The target is dTDP-4-dehydrorhamnose 3,5-epimerase.

Target sequence: MAQVLSMNEYDEMDRPRIQTLPGFYGDSLIEGVLIKSLDVFSDERGYLMEIMRFNDEPMNAGEIKQAIASYSHPGMVKGWHLHSVQEDHLVCVTGMIKLVLYDYREDSPTYGVLNEIFMGERNPRAVFIPPGIFHGTKNIGSGISLVIGMPSVYYDPDNVDERRLSPTDNDIIPYDWECRLE

Starting binder: MRYDRDDVDFDVFELDDRNIIIFFMPDGRLFIGVRKRREDDDDRDDRERRREIFDEFEDRFFDR

A model of the two together, with the target as the first chain:
């Protein structure tokens, strides 16, 4: 049943040059980024999702000091954010988002690589983001999206470990958040 | 995986017609529960609502 495309058919198709991971697009996975598919336990009452387990190698690579719930309206972009020390674990627990990463670590074998990760109710996954990687999210669904962020440091308003770039007007990250076919 | 019920911390958020619950388990697991918001939630004592929410999800913590 499954058909393997020939090299000629593959060359004629406008397909992303990516790994075979569903809902992931990029030339390669950014070094140190981890992606884990999550189980969802559903019944007529709702659903339950285990979003983090501290003994879950390799997803337990960082510490979690906080859990932050962040919701977004359809089409809204949050980013770009960069941390020099903070590690992040992210899960989209309702709705759908596009998480976009850009490796800004000059000594990384994946410096300058961009990853697009689609996640949420229809593709439940946790993503671990090492320091030095710009990241942002876009709500790509028709309703509210809810992202649980689990940073490795406590938020300190007197010493904020966060660099920001405009998603629409910056000269560092070559990415257009409005990547629509029309 | 045994735990003292009093050691489970959780927060409840409302989003549209849903309750979103984050559970901090004493064994280091974090769970998200999502349920439809009940019509009588606004009329209920907060402690009573929280007990009901915990009871609703508790049986599933032991299945995995």
């Amino acid at each position: 049943m499954a058909q393997v495309l020939s090299m000629n058919e593959y060359d004629e198709m406008d397909r992303p040059r990516i790994q075979t991971l569903p809902g992931f697009y990029g030339d390669s996975l950014i070094e140190g980024v981890l992606i884990k598919s999550l189980d969802v336990f559903s019944d007529e009452r709702g659903y339950l999702m285990e979003i983090m387990r501290f003994n879950d190698e390799p997803m337990n690579a960082g510490e979690i000091k906080q859990a932050i719930a962040s919701y977004s309206h359809p089409g809204m972009v949050k980013g770009w954010h960069l941390h020099s020390v903070q590690e992040d674990h992210l899960v989209c627990v309702t709705g759908m988002i596009k998480l976009v990463l850009y490796d800004y670590r000059e000594d990384s074998p994946t410096y300058g690589v961009l990853n697009e990760i689609f996640m949420g109710e229809r593709n439940p996954r946790a993503v671990f983001i090492p320091p030095g990687i710009f990241h942002g999210t876009k709500n790509i669904g028709s309703g509210i999206s809810l992202v649980i962020g689990m940073p490795s440091v406590y938020y300190d308003p007197d010493n904020v470990d966060e660099r920001r770039l405009s998603p629409t007007d910056n000269d560092i990250i070559p990415y257009d958040w409005e990547c629509r076919l029309e | 995986m045994r735990y003292d019920r009093d050691d489970v911390d959780f927060d409840v958020f409302e989003l549209d017609d849903r309750n979103i619950i984050i559970f901090f388990m004493p064994d280091g697991r974090l769970f998200i529960g999502v349920r439809k918001r009940r019509e009588d939630d606004d009329d209920r004592d907060d402690r009573e609502r929280r007990r009901e929410i915990f009871d609703e999800f508790e049986d599933r913590f032991f299945d995995r």

All structures and outcomes here are computed predictions, untested by experiment.

## Candidate 1: R2K and L30M

The predicted affinity of the R2K/L30M variant came out far ahead of the starting design's. Binder position 2, in a loop, had no steady target contact either way. On the binder's third strand, Met30 kept leucine's packing and backbone hydrogen bonds with target Ile51 and Met52. Elsewhere, binder Phe13 reached target Leu146, and binder Lys36 paired with the backbone of target Arg45. The mutated residues' own contacts did not explain the gain. This candidate became the parent, the design to beat.

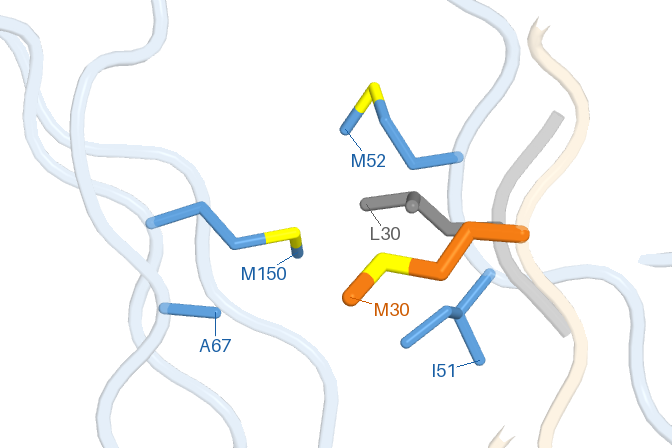
L30M beside target Ile51 and Met52, with the old side chain gray, the new one orange and target residues blue. Each close-up shows one of several predicted models, with close polar atoms joined by dashes; the text counts only contacts that most of the models share.

## Candidate 2: F23M, M30I and F61W

The F23M/M30I/F61W variant was predicted to engage the target more strongly than the parent. In the binder's second helix, Trp61 kept target Phe41, Asp43 and Leu48, traded Ser42 for Tyr47, and added a backbone hydrogen bond with Met7. Binder Met23 only grazed target Leu48, where phenylalanine had packed, and Ile30 preserved methionine's contacts. All three mutations were carried forward.

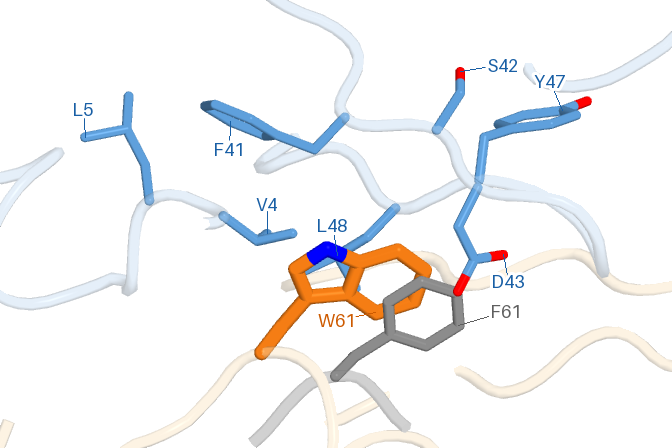
F61W among target Phe41, Asp43, Tyr47 and Leu48.

## Candidate 3: V34W and F57I

Next came V34W with F57I, which greatly diminished predicted binding. On the binder's third strand, Trp34 held on to target Tyr47 but lost valine's contact with Thr94, perhaps because the large ring fit poorly. In the binder's second helix, Ile57 brushed target Leu48, whereas phenylalanine had brushed Tyr47 too.

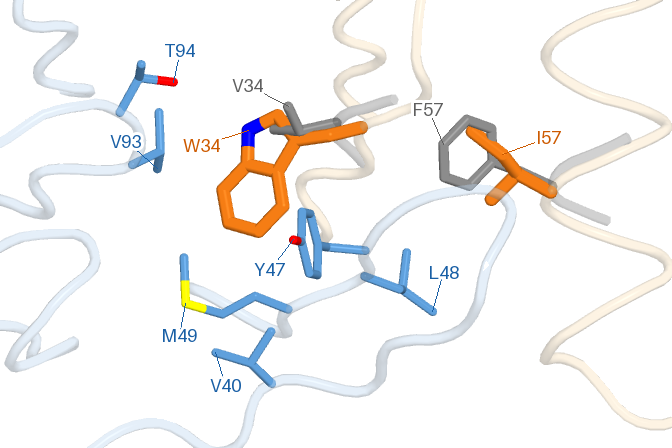
V34W and F57I near target Tyr47, Leu48 and Thr94.

## Candidate 4: I30V, F31H and W61F

In computed affinity, the I30V/F31H/W61F variant fell behind the parent. Binder Val30 kept isoleucine's contacts, but its more polar neighbor His31 no longer touched target Met7. Restoring binder Phe61 gave up packing against target Tyr47 and the backbone bond with Met7. Either loss of hydrophobic surface could have contributed.

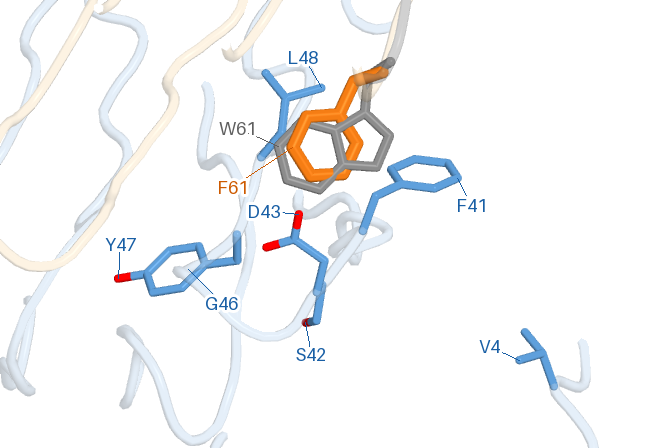
W61F beside target Phe41, Asp43, Tyr47 and Leu48.

## Candidate 5: I32V

The I32V variant engaged the target more strongly than the parent in the prediction. On the binder's third strand, Val32 retained the backbone bond with target Met49 and the packing against Ile51 and Val93, while letting go of Ile148. A shorter branched side chain may have sat more comfortably in this hydrophobic patch. The variant became the new parent.

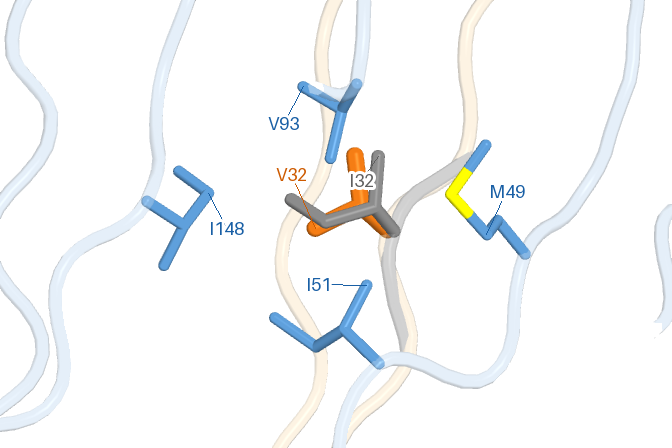
I32V among target Met49, Ile51, Val93 and Ile148.

## Candidate 6: F31L and F57Y

F31L and F57Y were examined together, and modelled binding declined. Binder Leu31 still touched target Glu50 but lost Leu48. Binder Tyr57 improved on phenylalanine's glancing contacts, settling against target Leu48 and hydrogen bonding to the Tyr47 backbone. Those additions may not have made up for removing the ring at position 31.

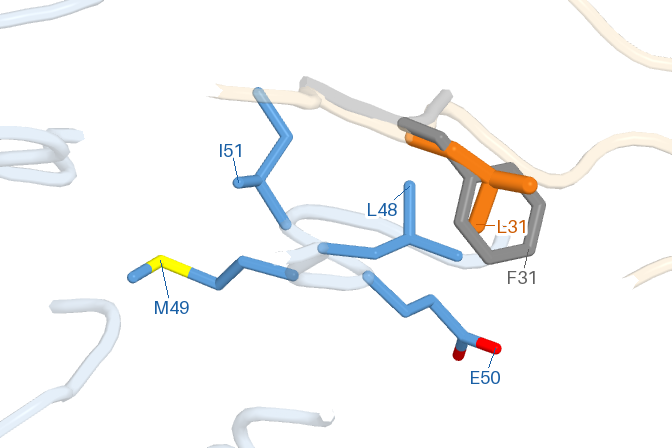
F31L next to target Leu48 and Glu50.

## Candidate 7: V34K

The V34K variant's predicted affinity came out far behind the parent's. Binder Lys34 kept target Tyr47, hydrogen bonded to Thr94 where valine had packed, and formed a salt bridge with Glu121. Meanwhile, binder Arg18 lost its own bridge to that glutamate. The lysine seemed to exchange one ion pair for another while putting charge in a spot suited to a small hydrophobic group.

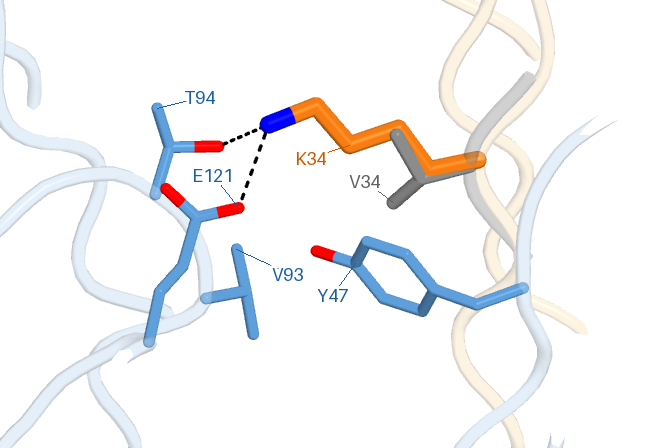
V34K near target Tyr47, Thr94 and Glu121, with the old binder laid onto the new pose.

## Candidate 8: D16N and F57L

The D16N/F57L variant was predicted to hold the target far less strongly than the parent. Binder loop residue 16 grazed target Ile144 either way, and binder Leu57 swapped faint contacts with target Tyr47 and Leu48 for a brush with Arg45. Binder Trp61 left target Phe41 and hydrogen bonded to Asp43. These modest shifts did not readily explain so large a drop.

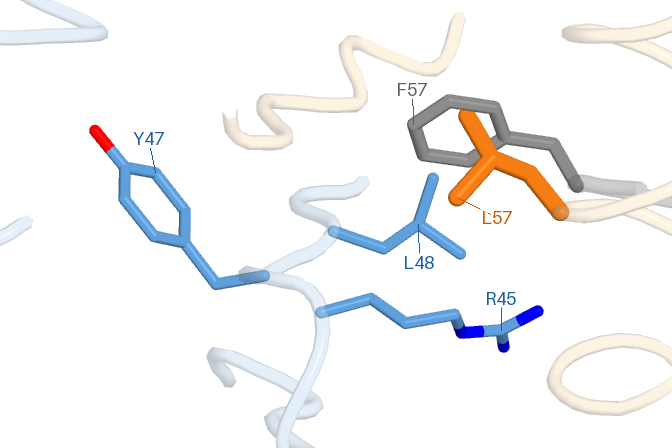
F57L near target Arg45, Tyr47 and Leu48.

## Candidate 9: W61K

W61K was tried alone, and it weakened computed binding. The binder's tryptophan had covered target Phe41, Asp43, Tyr47 and Leu48, but lysine reached only Leu48. A flexible, charged chain was probably a poor substitute for the broad ring, even with a new salt bridge between binder Glu56 and target Arg45.

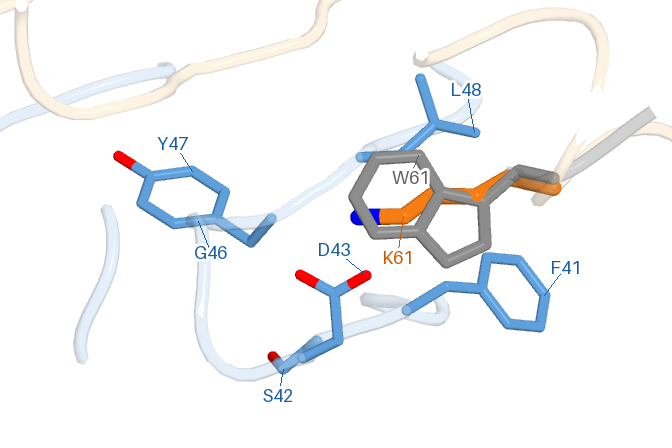
W61K among target Phe41, Asp43, Tyr47 and Leu48.

## Candidate 10: R29K

The R29K variant came out about even with the parent in predicted affinity. Like arginine, Lys29 on the binder's third strand lay against target Glu50 and Arg53, keeping a positive charge near the positive Arg53. The two basic side chains appeared interchangeable, and the parent was retained.

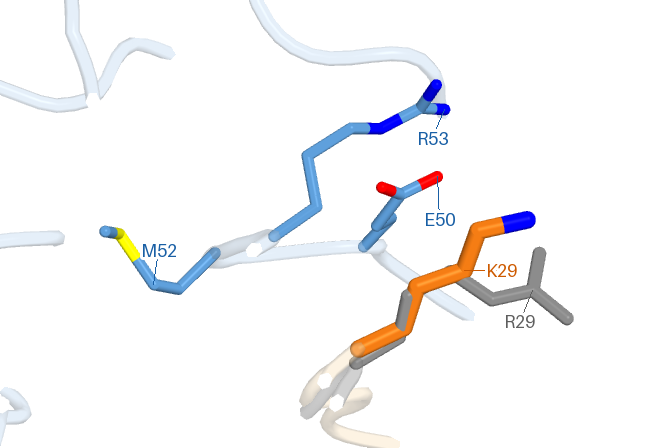
R29K beside target Glu50 and Arg53.

## Candidate 11: F31L and R60G

As modelled, the F31L/R60G variant engaged the target less strongly than the parent. Binder Leu31 again lost target Leu48. In the binder's second helix, Gly60 gave up arginine's salt bridges with target Asp43 and Glu44 and merely skimmed Arg45. Glycine also tends to destabilize helices, so either mutation could have hurt.

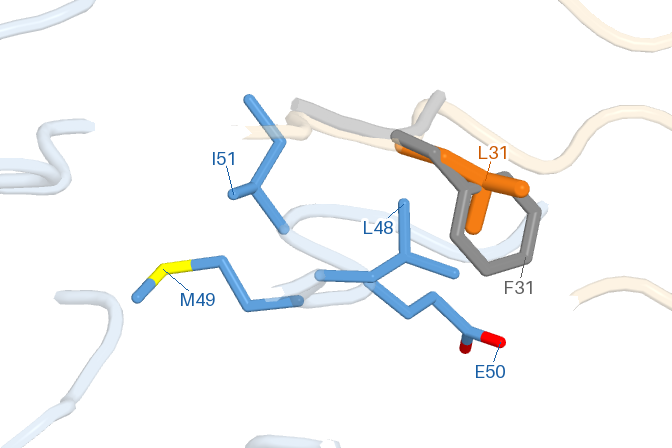
F31L alongside target Leu48 and Glu50.

## Candidate 12: D16N and F57R

Pairing D16N with F57R sharply reduced predicted binding. Binder Asp16 had lightly touched target Ile144, as Phe57 had target Tyr47 and Leu48. The variant could not be placed reliably on the target, leaving no new contacts to interpret.

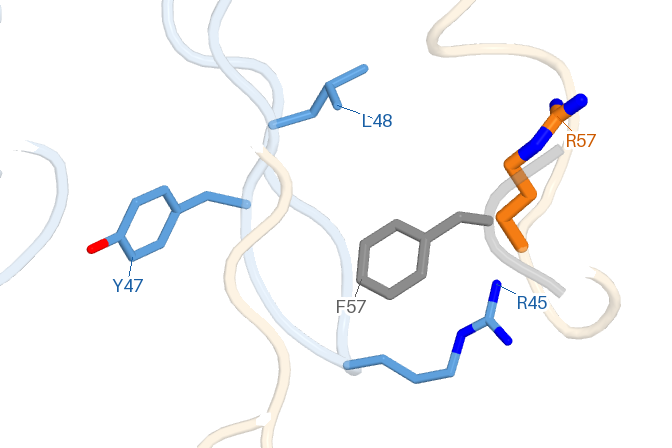
F57R with target Arg45, Tyr47 and Leu48.

## Candidate 13: L15F and R29L

The computed affinity of the L15F/R29L variant trailed the parent's by a wide margin. Leu15, on the binder's first strand, had nestled among target Tyr71, Ile144 and Leu146, while binder Arg29 had rested on target Glu50 and Arg53. Crowding or lost charge might have mattered, but the new pose was too uncertain to tell.

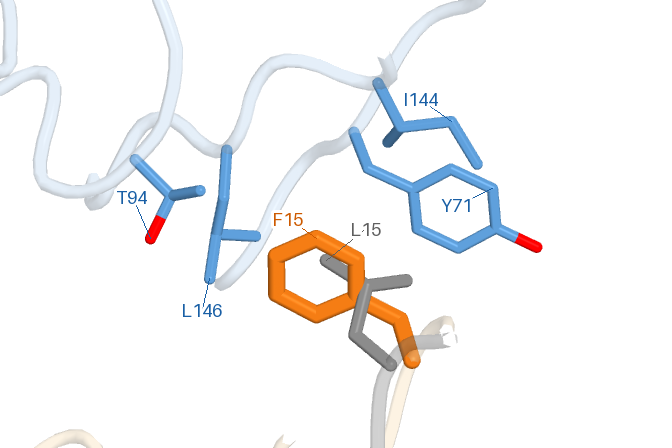
L15F with target Tyr71, Ile144 and Leu146.

## Candidate 14: V32A and R60H

The V32A/R60H variant was predicted to bind less strongly than the parent. Binder Ala32 kept target Met49 and Val93 but lost Ile51, suggesting that trimming beyond valine went too far. Binder His60 replaced the salt bridges to target Asp43 and Glu44 with hydrogen bonds to Asp43 and Arg45, another possible cost.

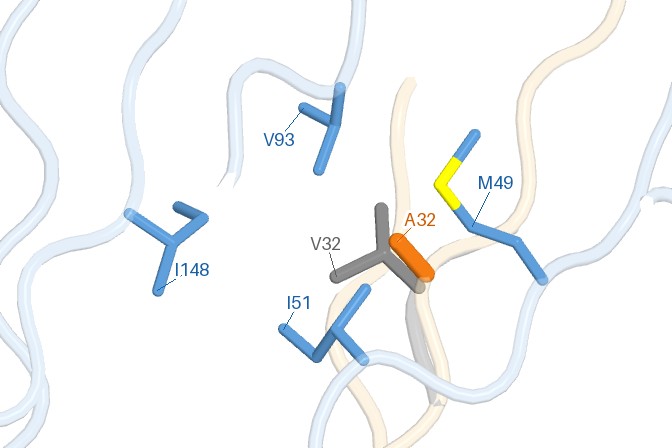
V32A among target Met49, Ile51 and Val93.

## Candidate 15: D55N and E58F

Here D55N was combined with E58F, and predicted binding was enhanced. Both positions lay in the binder's second helix, without steady target contact before or after. Elsewhere, binder Arg29 turned its packing with target Glu50 into a salt bridge, and binder Arg64 gained a backbone hydrogen bond to target Asn8. Binder Arg60 and Trp61 stopped packing against target Asp43. The benefit was presumably indirect, perhaps from removing negative charge or altering the helix. Both mutations were kept.

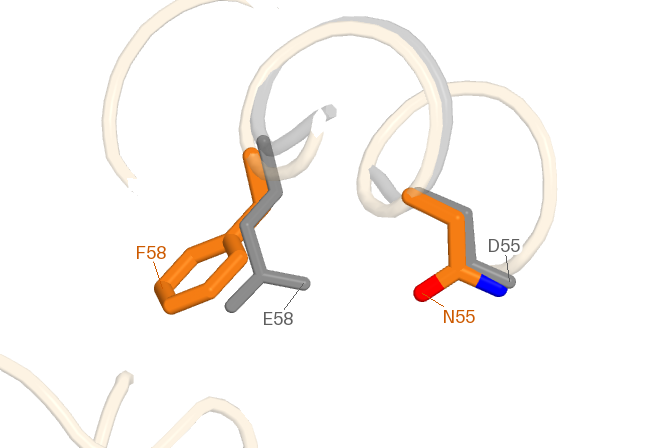
D55N and E58F, with the old binder laid onto the new pose and no target residue close enough to draw.

## What this target wants

Candidate 15 was the best design overall, with a confidently modelled interface and predicted binding far stronger than at the start. It carried R2K, F23M, L30I, I32V, D55N, E58F and F61W.

Final binder: MKYDRDDVDFDVFELDDRNIIIMFMPDGRIFVGVRKRREDDDDRDDRERRREIFNEFFDRWFDR

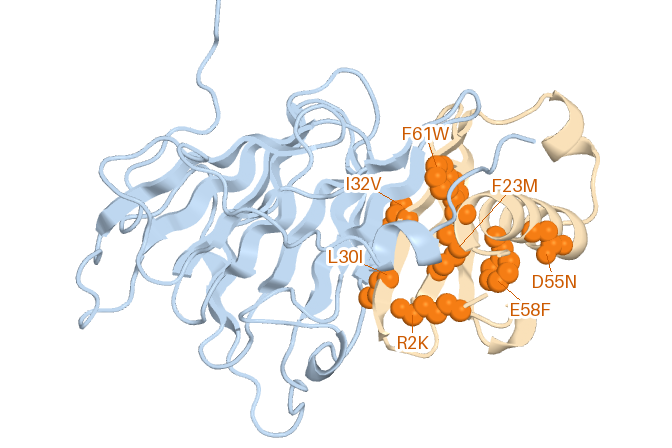
The final complex, with the target pale blue, the binder pale orange and side chains that differ from the start as orange spheres.

The predictions favor a binder strand whose positions 30, 32, 34 and 36 pair with the target backbone between Arg45 and Met52. Along it, they favor a hydrophobic side chain such as isoleucine at 30, phenylalanine at 31 over target Leu48, and compact valines at 32 and 34. In the helix, they favor tryptophan at 61 against target Phe41 and Leu48, and probably arginine at 60 opposite target Asp43. Binder position 29 accepts arginine or lysine, and Leu15 covers the patch around target Tyr71.

The clearest things to avoid are lysine at binder positions 34 and 61. Predicted binding also fell with bulky rings at 15 or 34, alanine at 32, asparagine at 16, and every replacement tried for Phe31, Phe57 or Arg60, though each of those came with other mutations and cannot be blamed alone.